# Shaping a Minibinder Interface on the UPF0102 Protein RUM_08570

The target is the UPF0102 protein RUM_08570 from Bacillota: MTIGKLGEIAVREYLVQQGCFVVQCNYHAAGGHHEEIDIIACDGKHLIFTEVKSRKEGAMVAAQLALTPQKRRRVLLCAQRFLMNHTSFACYQPRFDVACVTFRGRQVVGLEYYPNAFSLYDTAL

The starting design is a minibinder of 73 residues: QAKYPMTRDQIMVAWREAVRSARKLRGEDRRRLLRALKAARKEIKAAPESGLLAVQAKLQRIKPVVLDLLAAQ

Predicted starting complex, target first:
């Protein structure tokens, strides 16, 4: 199992521990595009779309928190597709989060969770 | 523990995704988890509004098992 998959599991469990309901993992928008969202969860006010970044201890740090403008647009479009297809979640405020998981071997040694890492207003809309 | 109750429709979204994932399991794991999800569907449909939080929690216990088994195969 890759640290990418292990990181997704760790962040899913973190969100459950925070009281969230996990709606879906590894959501792909229709059409087989590379657009996907790692975790979709609810905390009672927000529909949370979380991107998970896994890294080995000692790897470069700063670049792993930022998503490229293209990745941000793809995530936002994917989230819009989810909401269009599941109108029962229209009552929640969308929130886009990033989690960074650090591994030593296969062991999680760090988990940094960044709520509101970007918003709908951070794209050219 | 989930603090915020979801509506029946929202729980059903999560249930459908769990079923889609469980169909990718092999052998006895597939049969066992689909049987558990079928029982959960009946509970989701039958529960009164006041009982939805308990049904939500049950689904939240089943889904990680499906996802973890998939990741292991």
């Amino acid at each position: 199992m890759t640290i990418g998959k292990l990181g997704e599991i760790a962040v899913r469990e973190y969100l459950v521990q925070q009281g969230c309901f996990v709606v879906q993992c590894n959501y792909h928008a229709a059409g087989g595009h590379h657009e996907e969202i790692d975790i979709i969860a609810c905390d009672g006010k927000h529909l949370i779309f979380t991107e998970v970044k896994s890294r080995k201890e000692g790897a470069m740090v700063a670049a792993q928190l930022a998503l490229t403008p293209q990745k941000r647009r793809r995530v936002l479009l994917c989230a819009q597709r989810f909401l269009m297809n599941h109108t029962s979640f229209a009552c929640y405020q969308p929130r886009f989060d990033v989690a960074c998981v650090t591994f030593r071997g296969r062991q999680v040694v760090g988990l940094e969770y960044y709520p509101n890492a970007f918003s709908l207003y951070d794209t050219a809309l | 523990q989930a603090k915020y109750p979801m509506t029946r429709d929202q729980i059903m979204v999560a249930w459908r995704e769990a079923v889609r994932s469980a169909r990718k399991l092999r052998g006895e794991d597939r049969r066992r988890l689909l049987r558990a999800l079928k029982a959960a569907r009946k509970e989701i449909k039958a529960a009164p509004e006041s009982g939805l939080l308990a049904v939500q929690a049950k689904l939240q216990r089943i889904k990680p098992v499906v996802l973890d088994l998939l990741a292991a195969q």

The site centres on a target strand running from F21 to C25. Binder helix 3 lies against this strand and the target helix bearing R12 and V16. Binder helix 1 reaches from the strand to target H86, S88, F89 and Y92, while the binder's N-terminal loop meets target G19 and C42 to G44.

All structures and effects on binding described here come from computational prediction, with no experimental measurement. Each variant is built from, and compared with, the current lead, meaning the best design so far.

## The N-terminal loop and the central strand

The first variant changes M to E at position 6 and V to Y at position 13, and computed binding goes down. In the binder loop, E6 still rests on target F21 and C42 and adds a hydrogen bond to Y92. On helix 1, Y13 extends its reach to target V23, Q24 and F82. Placing a charge against nonpolar residues may cost more than these contacts return, but either change could be responsible. The starting design remains the lead.

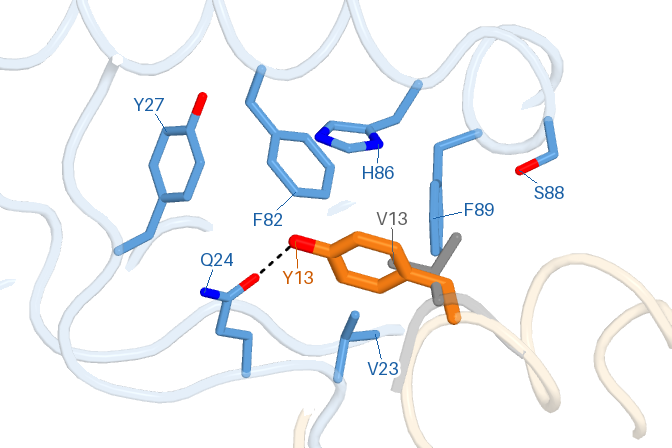
V to Y at position 13, with the old side chain in gray, the new one in orange and target residues, including Q24, F82, H86 and F89, in blue. Each close-up shows one of several predicted models, with close polar atoms joined by dashes; the discussion ignores those that don't recur across predictions.

Changing K to E at position 3, E to L at position 17 and Q to F at position 60 is predicted to destabilize the complex greatly. Binder position 3 loses its hold on target G19, while L17 picks up target Y27 and F82. On helix 3, F60 keeps contact with target F21 but cannot reproduce glutamine's hydrogen bonds to the backbone of C20 and V22, a plausible part of the loss.

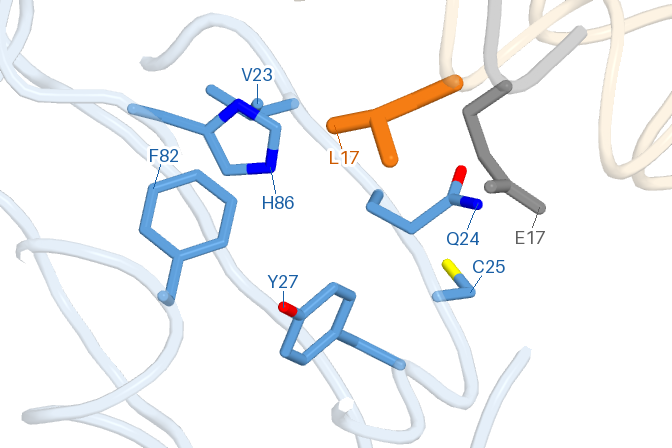
E to L at position 17, near target Q24, Y27 and F82.

On its own, Y to H at position 4 is expected to hurt. This loop residue still lies against target D43 and G44, and even gains a hydrogen bond to the D43 backbone. The contacts alone do not explain the decline.

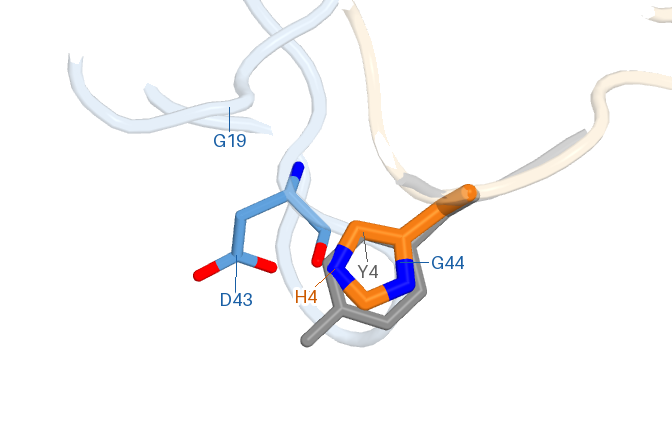
Y to H at position 4, beside target G19, D43 and G44.

With Q to W at position 60, computed binding goes down sharply, and the binder can no longer be placed reliably. The bulky indole probably fits poorly where the slimmer glutamine reaches the target backbone at C20 and V22.

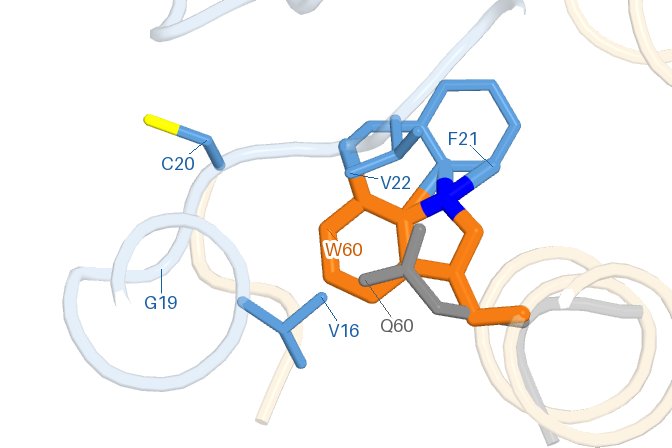
Q to W at position 60, with target V16, C20, F21 and V22.

M to F at position 6 is predicted to destabilize the complex severely. The ring retains target F21 and C42 and adds F89, but binder K3 loses its backbone hydrogen bond to target G19, and binder A14 parts from target V23. A rigid ring may displace neighbours that flexible methionine accommodates.

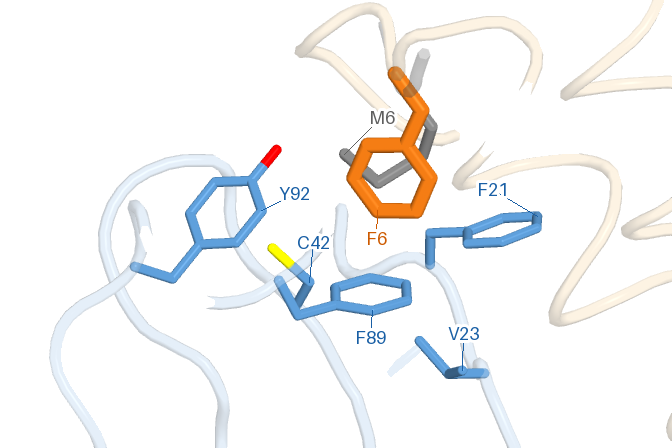
M to F at position 6, among target F21, C42 and F89.

## Helix 3 and the surface around target V16

The pairing of Q to V at position 60 with A to L at position 71 is expected to hurt considerably. Near the end of helix 3, L71 extends beyond target M1 to K5 and I9. Binder V60, however, keeps only target F21, giving up V16 and the backbone hydrogen bonds. Added packing at the periphery apparently cannot offset that central loss.

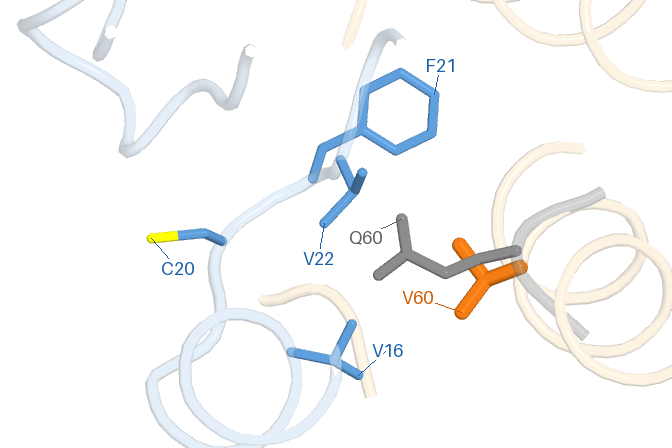
Q to V at position 60, facing target V16, C20, F21 and V22.

The next variant carries Q to M at position 10, R to K at position 20 and Q to R at position 60, and computed binding goes down steeply. No dependable arrangement emerges, so the new contacts are unknown. Both replaced glutamines hydrogen-bond to the target in the lead, making them likelier causes than the conservative change at binder position 20, which only grazes target Q24.

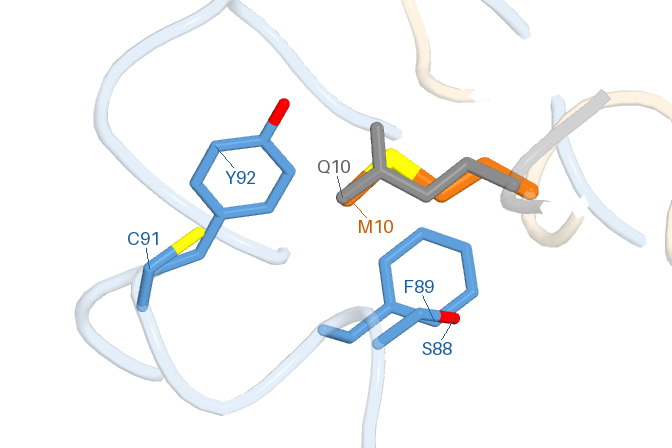
Q to M at position 10, near target S88, F89 and Y92.

P to F at position 64 is predicted to stabilize the complex. Where proline only brushes target R12 and E13, phenylalanine settles against R12, V16 and V22. The ring probably covers a nonpolar patch formed by the valines and arginine's aliphatic stem, and removing proline may also regularize helix 3. The gain comes despite lost hydrogen bonds from binder Q60 to target C20 and from binder K63 to target V22. This variant becomes the current lead.

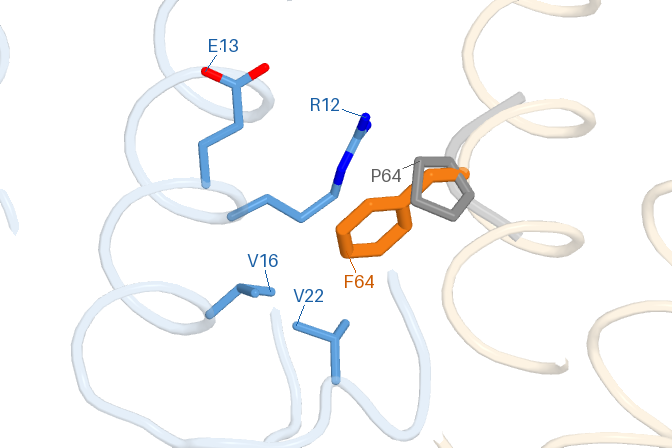
P to F at position 64, with target R12, E13, V16 and V22.

## Helix 1 and the target loop around F89

Together, A to D at position 2, Q to N at position 10 and L to E at position 67 are expected to hurt greatly. Binder N10 preserves hydrogen bonds to target S88 and Y92, though it no longer packs against Y92. Binder D2 finds no lasting partner, and E67 gives up leucine's packing against target C25. The added acids, neither forming a salt bridge, may account for the decline.

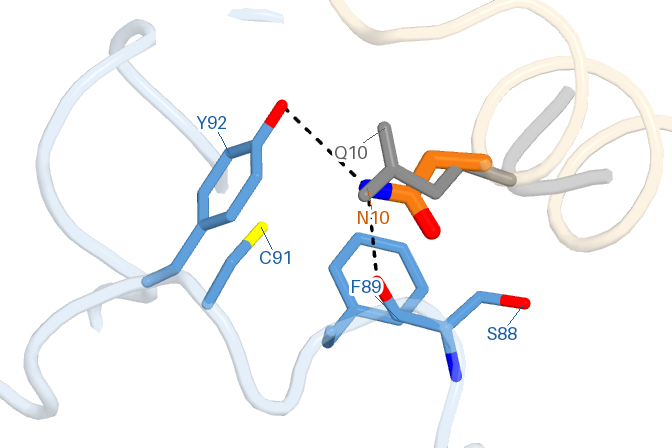
Q to N at position 10, beside target S88, F89 and Y92.

After Q to V at position 1 and Q to H at position 10, computed binding goes down markedly. Binder V1 stays at the fringe of the interface. H10 retains glutamine's packing and its bond to the target S88 backbone, but loses the hydrogen bond to Y92. The stiffer ring may suit this site less than an amide, although its effect is not isolated.

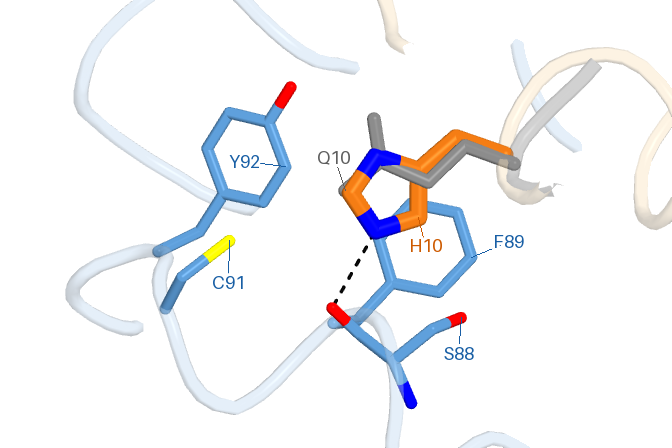
Q to H at position 10, with target S88, F89 and Y92.

Combining Q to Y at position 1 with Q to N at position 10 leaves computed binding essentially unchanged. Binder Y1 meets target Q17, while N10 exchanges its contact with target Y92 for a further hydrogen bond to S88. The shorter amide thus seems tolerable, unless Y1 masks a cost. Neither change is carried forward.

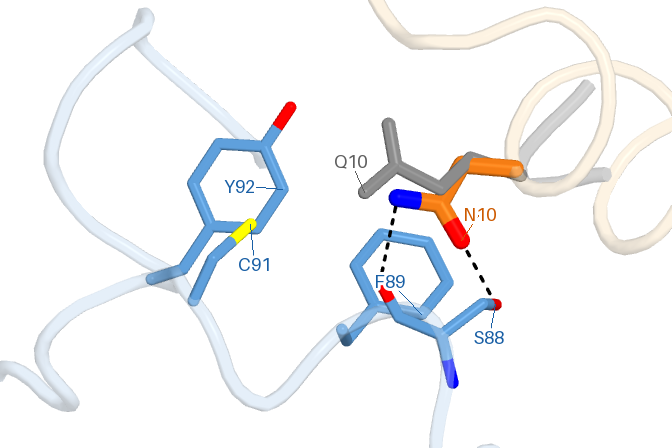
Q to N at position 10, shown with target S88, F89, C91 and Y92.

E to G at position 17 is expected to make little difference. The hydrogen bond and packing with target Q24 disappear, while binder A2, V13 and A14 gain contact with target F21, F82 and V23, respectively. Either the glutamate contributes little or the new packing compensates. The lead keeps E17.

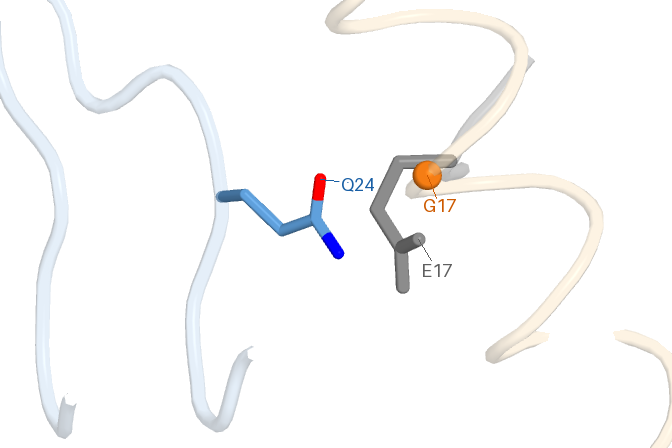
E to G at position 17, opposite target Q24.

## The helix 3 face opposite target R12 and V22

A variant with Q to V at position 1 and F to D at position 64 is predicted to destabilize the complex strongly. Binder V1 makes a backbone hydrogen bond with target V16, and D64 forms a salt bridge with target R12, but the ring's cover over V16 and V22 is gone. This suggests that burying the patch is worth more than pairing with the nearby charge.

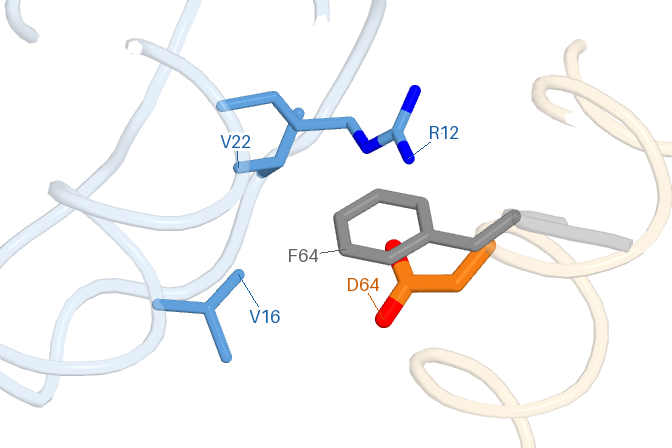
F to D at position 64, near target R12, V16 and V22.

With Q to L at position 60 alone, computed binding goes down. Leucine rests against target F21 and V22 but cannot hydrogen-bond to the V22 backbone. Because leucine and glutamine are similar in size, this is the clearest indication that the amide itself matters.

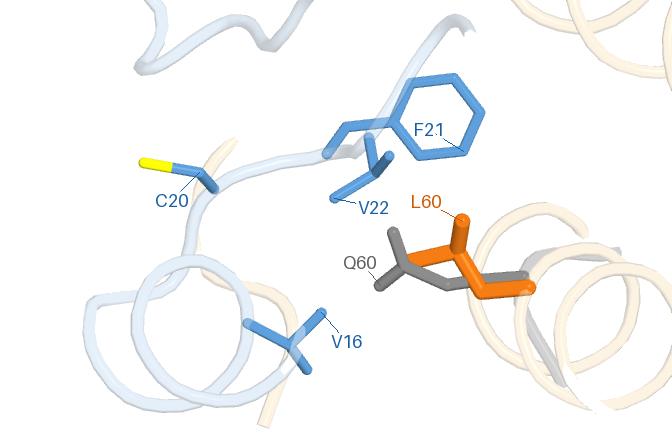
Q to L at position 60, alongside target V16, C20, F21 and V22.

Introducing Q to R at position 10, E to K at position 17 and F to N at position 64 is expected to hurt badly. The prediction yields no trustworthy placement from which to read contacts. Losing the aromatic ring and making helix 1 more positive could both contribute.

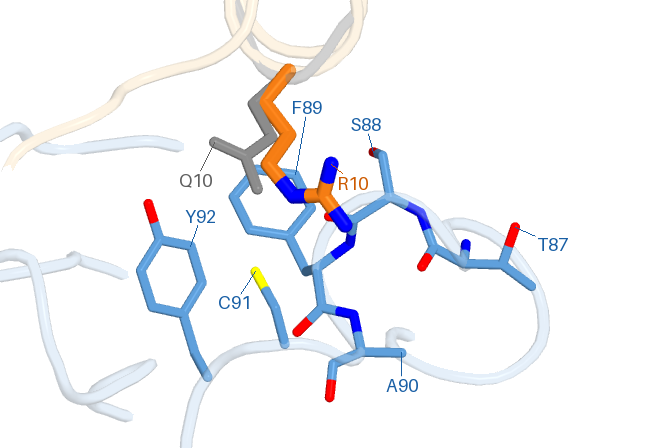
Q to R at position 10, with the variant laid onto the earlier design's pose near target S88, F89 and Y92.

## Around target F21 and the D43 loop

The combination of Y to F at position 4, Q to S at position 56 and L to F at position 59 makes computed binding go up. Binder F4 keeps target D43 and G44 and also reaches F21 and C42. On helix 3, S56 stays in contact with target F21, and F59 packs against that ring where leucine only skims it. Enclosing F21 in nonpolar side chains is a likely explanation, though no single change can be credited. All three pass into the current lead.

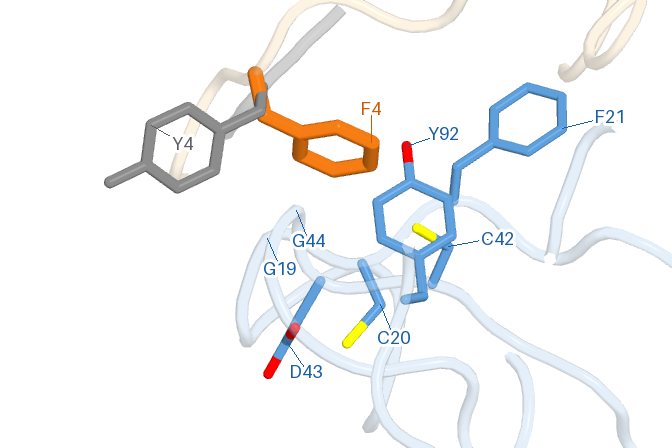
Y to F at position 4, among target F21, C42, D43 and G44.

F to H at position 4 together with K to M at position 63 is expected to help, and both changes are kept. Binder H4 leaves target F21 and C42 to lie along D43, G44 and K45, with a backbone-to-backbone hydrogen bond to G44. Binder M63 trades lysine's bond to the target V22 backbone for nonpolar contact with F21 and V23. The whole binder shifts, moving its Q10 from target S88 to G44. Since histidine at position 4 is unfavorable in the starting design, the gain may come from methionine or from the altered surroundings.

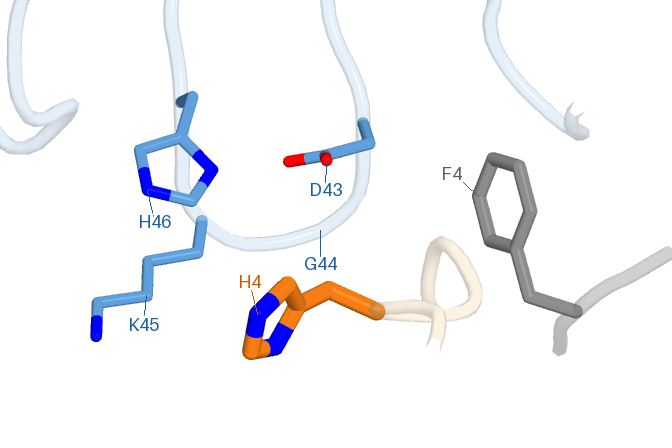
F to H at position 4, with the old binder laid onto the new pose beside target D43, G44, K45 and H46.

## The interface as a whole

This last variant is the best overall, with computed binding far above that of the start. It differs by H4, S56, F59, M63 and F64.

Its sequence is: QAKHPMTRDQIMVAWREAVRSARKLRGEDRRRLLRALKAARKEIKAAPESGLLAVSAKFQRIMFVVLDLLAAQ

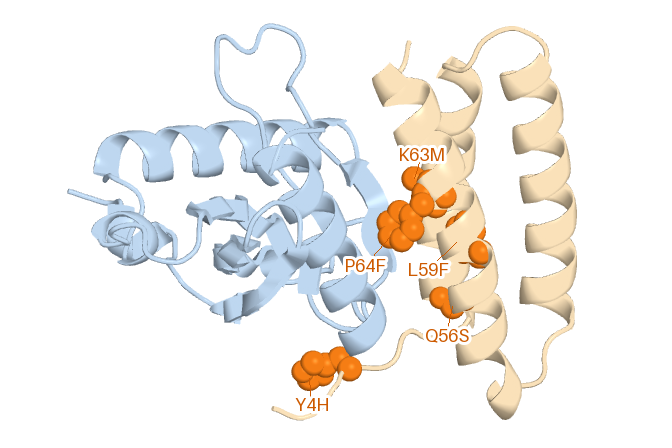
The whole final complex, with the target in pale blue, the binder in pale orange and the side chains that differ from the start as orange spheres.

The predictions favor a binder that covers the target's nonpolar surface at V16, F21, V22 and V23 while hydrogen-bonding to the strand backbone. On helix 3, this means an aromatic ring at position 64 and glutamine at position 60, both supported by single changes. Nonpolar F59 and M63 extend the cover, although their support comes only from combined changes. At the rim, binder R61 and D68 form salt bridges with target E13 and R12, respectively.

Elsewhere on the binder, the predictions favor flexible methionine at position 6 and an amide at position 10, while the best ring at position 4 appears to depend on its surroundings. Position 17 tolerates glycine before the binder shifts, though E17 and R20 both hydrogen-bond to target H86 in the final model. The changes to avoid are replacing Q60, putting phenylalanine at position 6 and, on less direct evidence, putting acidic side chains at positions 6, 64 or 67, where nonpolar residues pack against the target.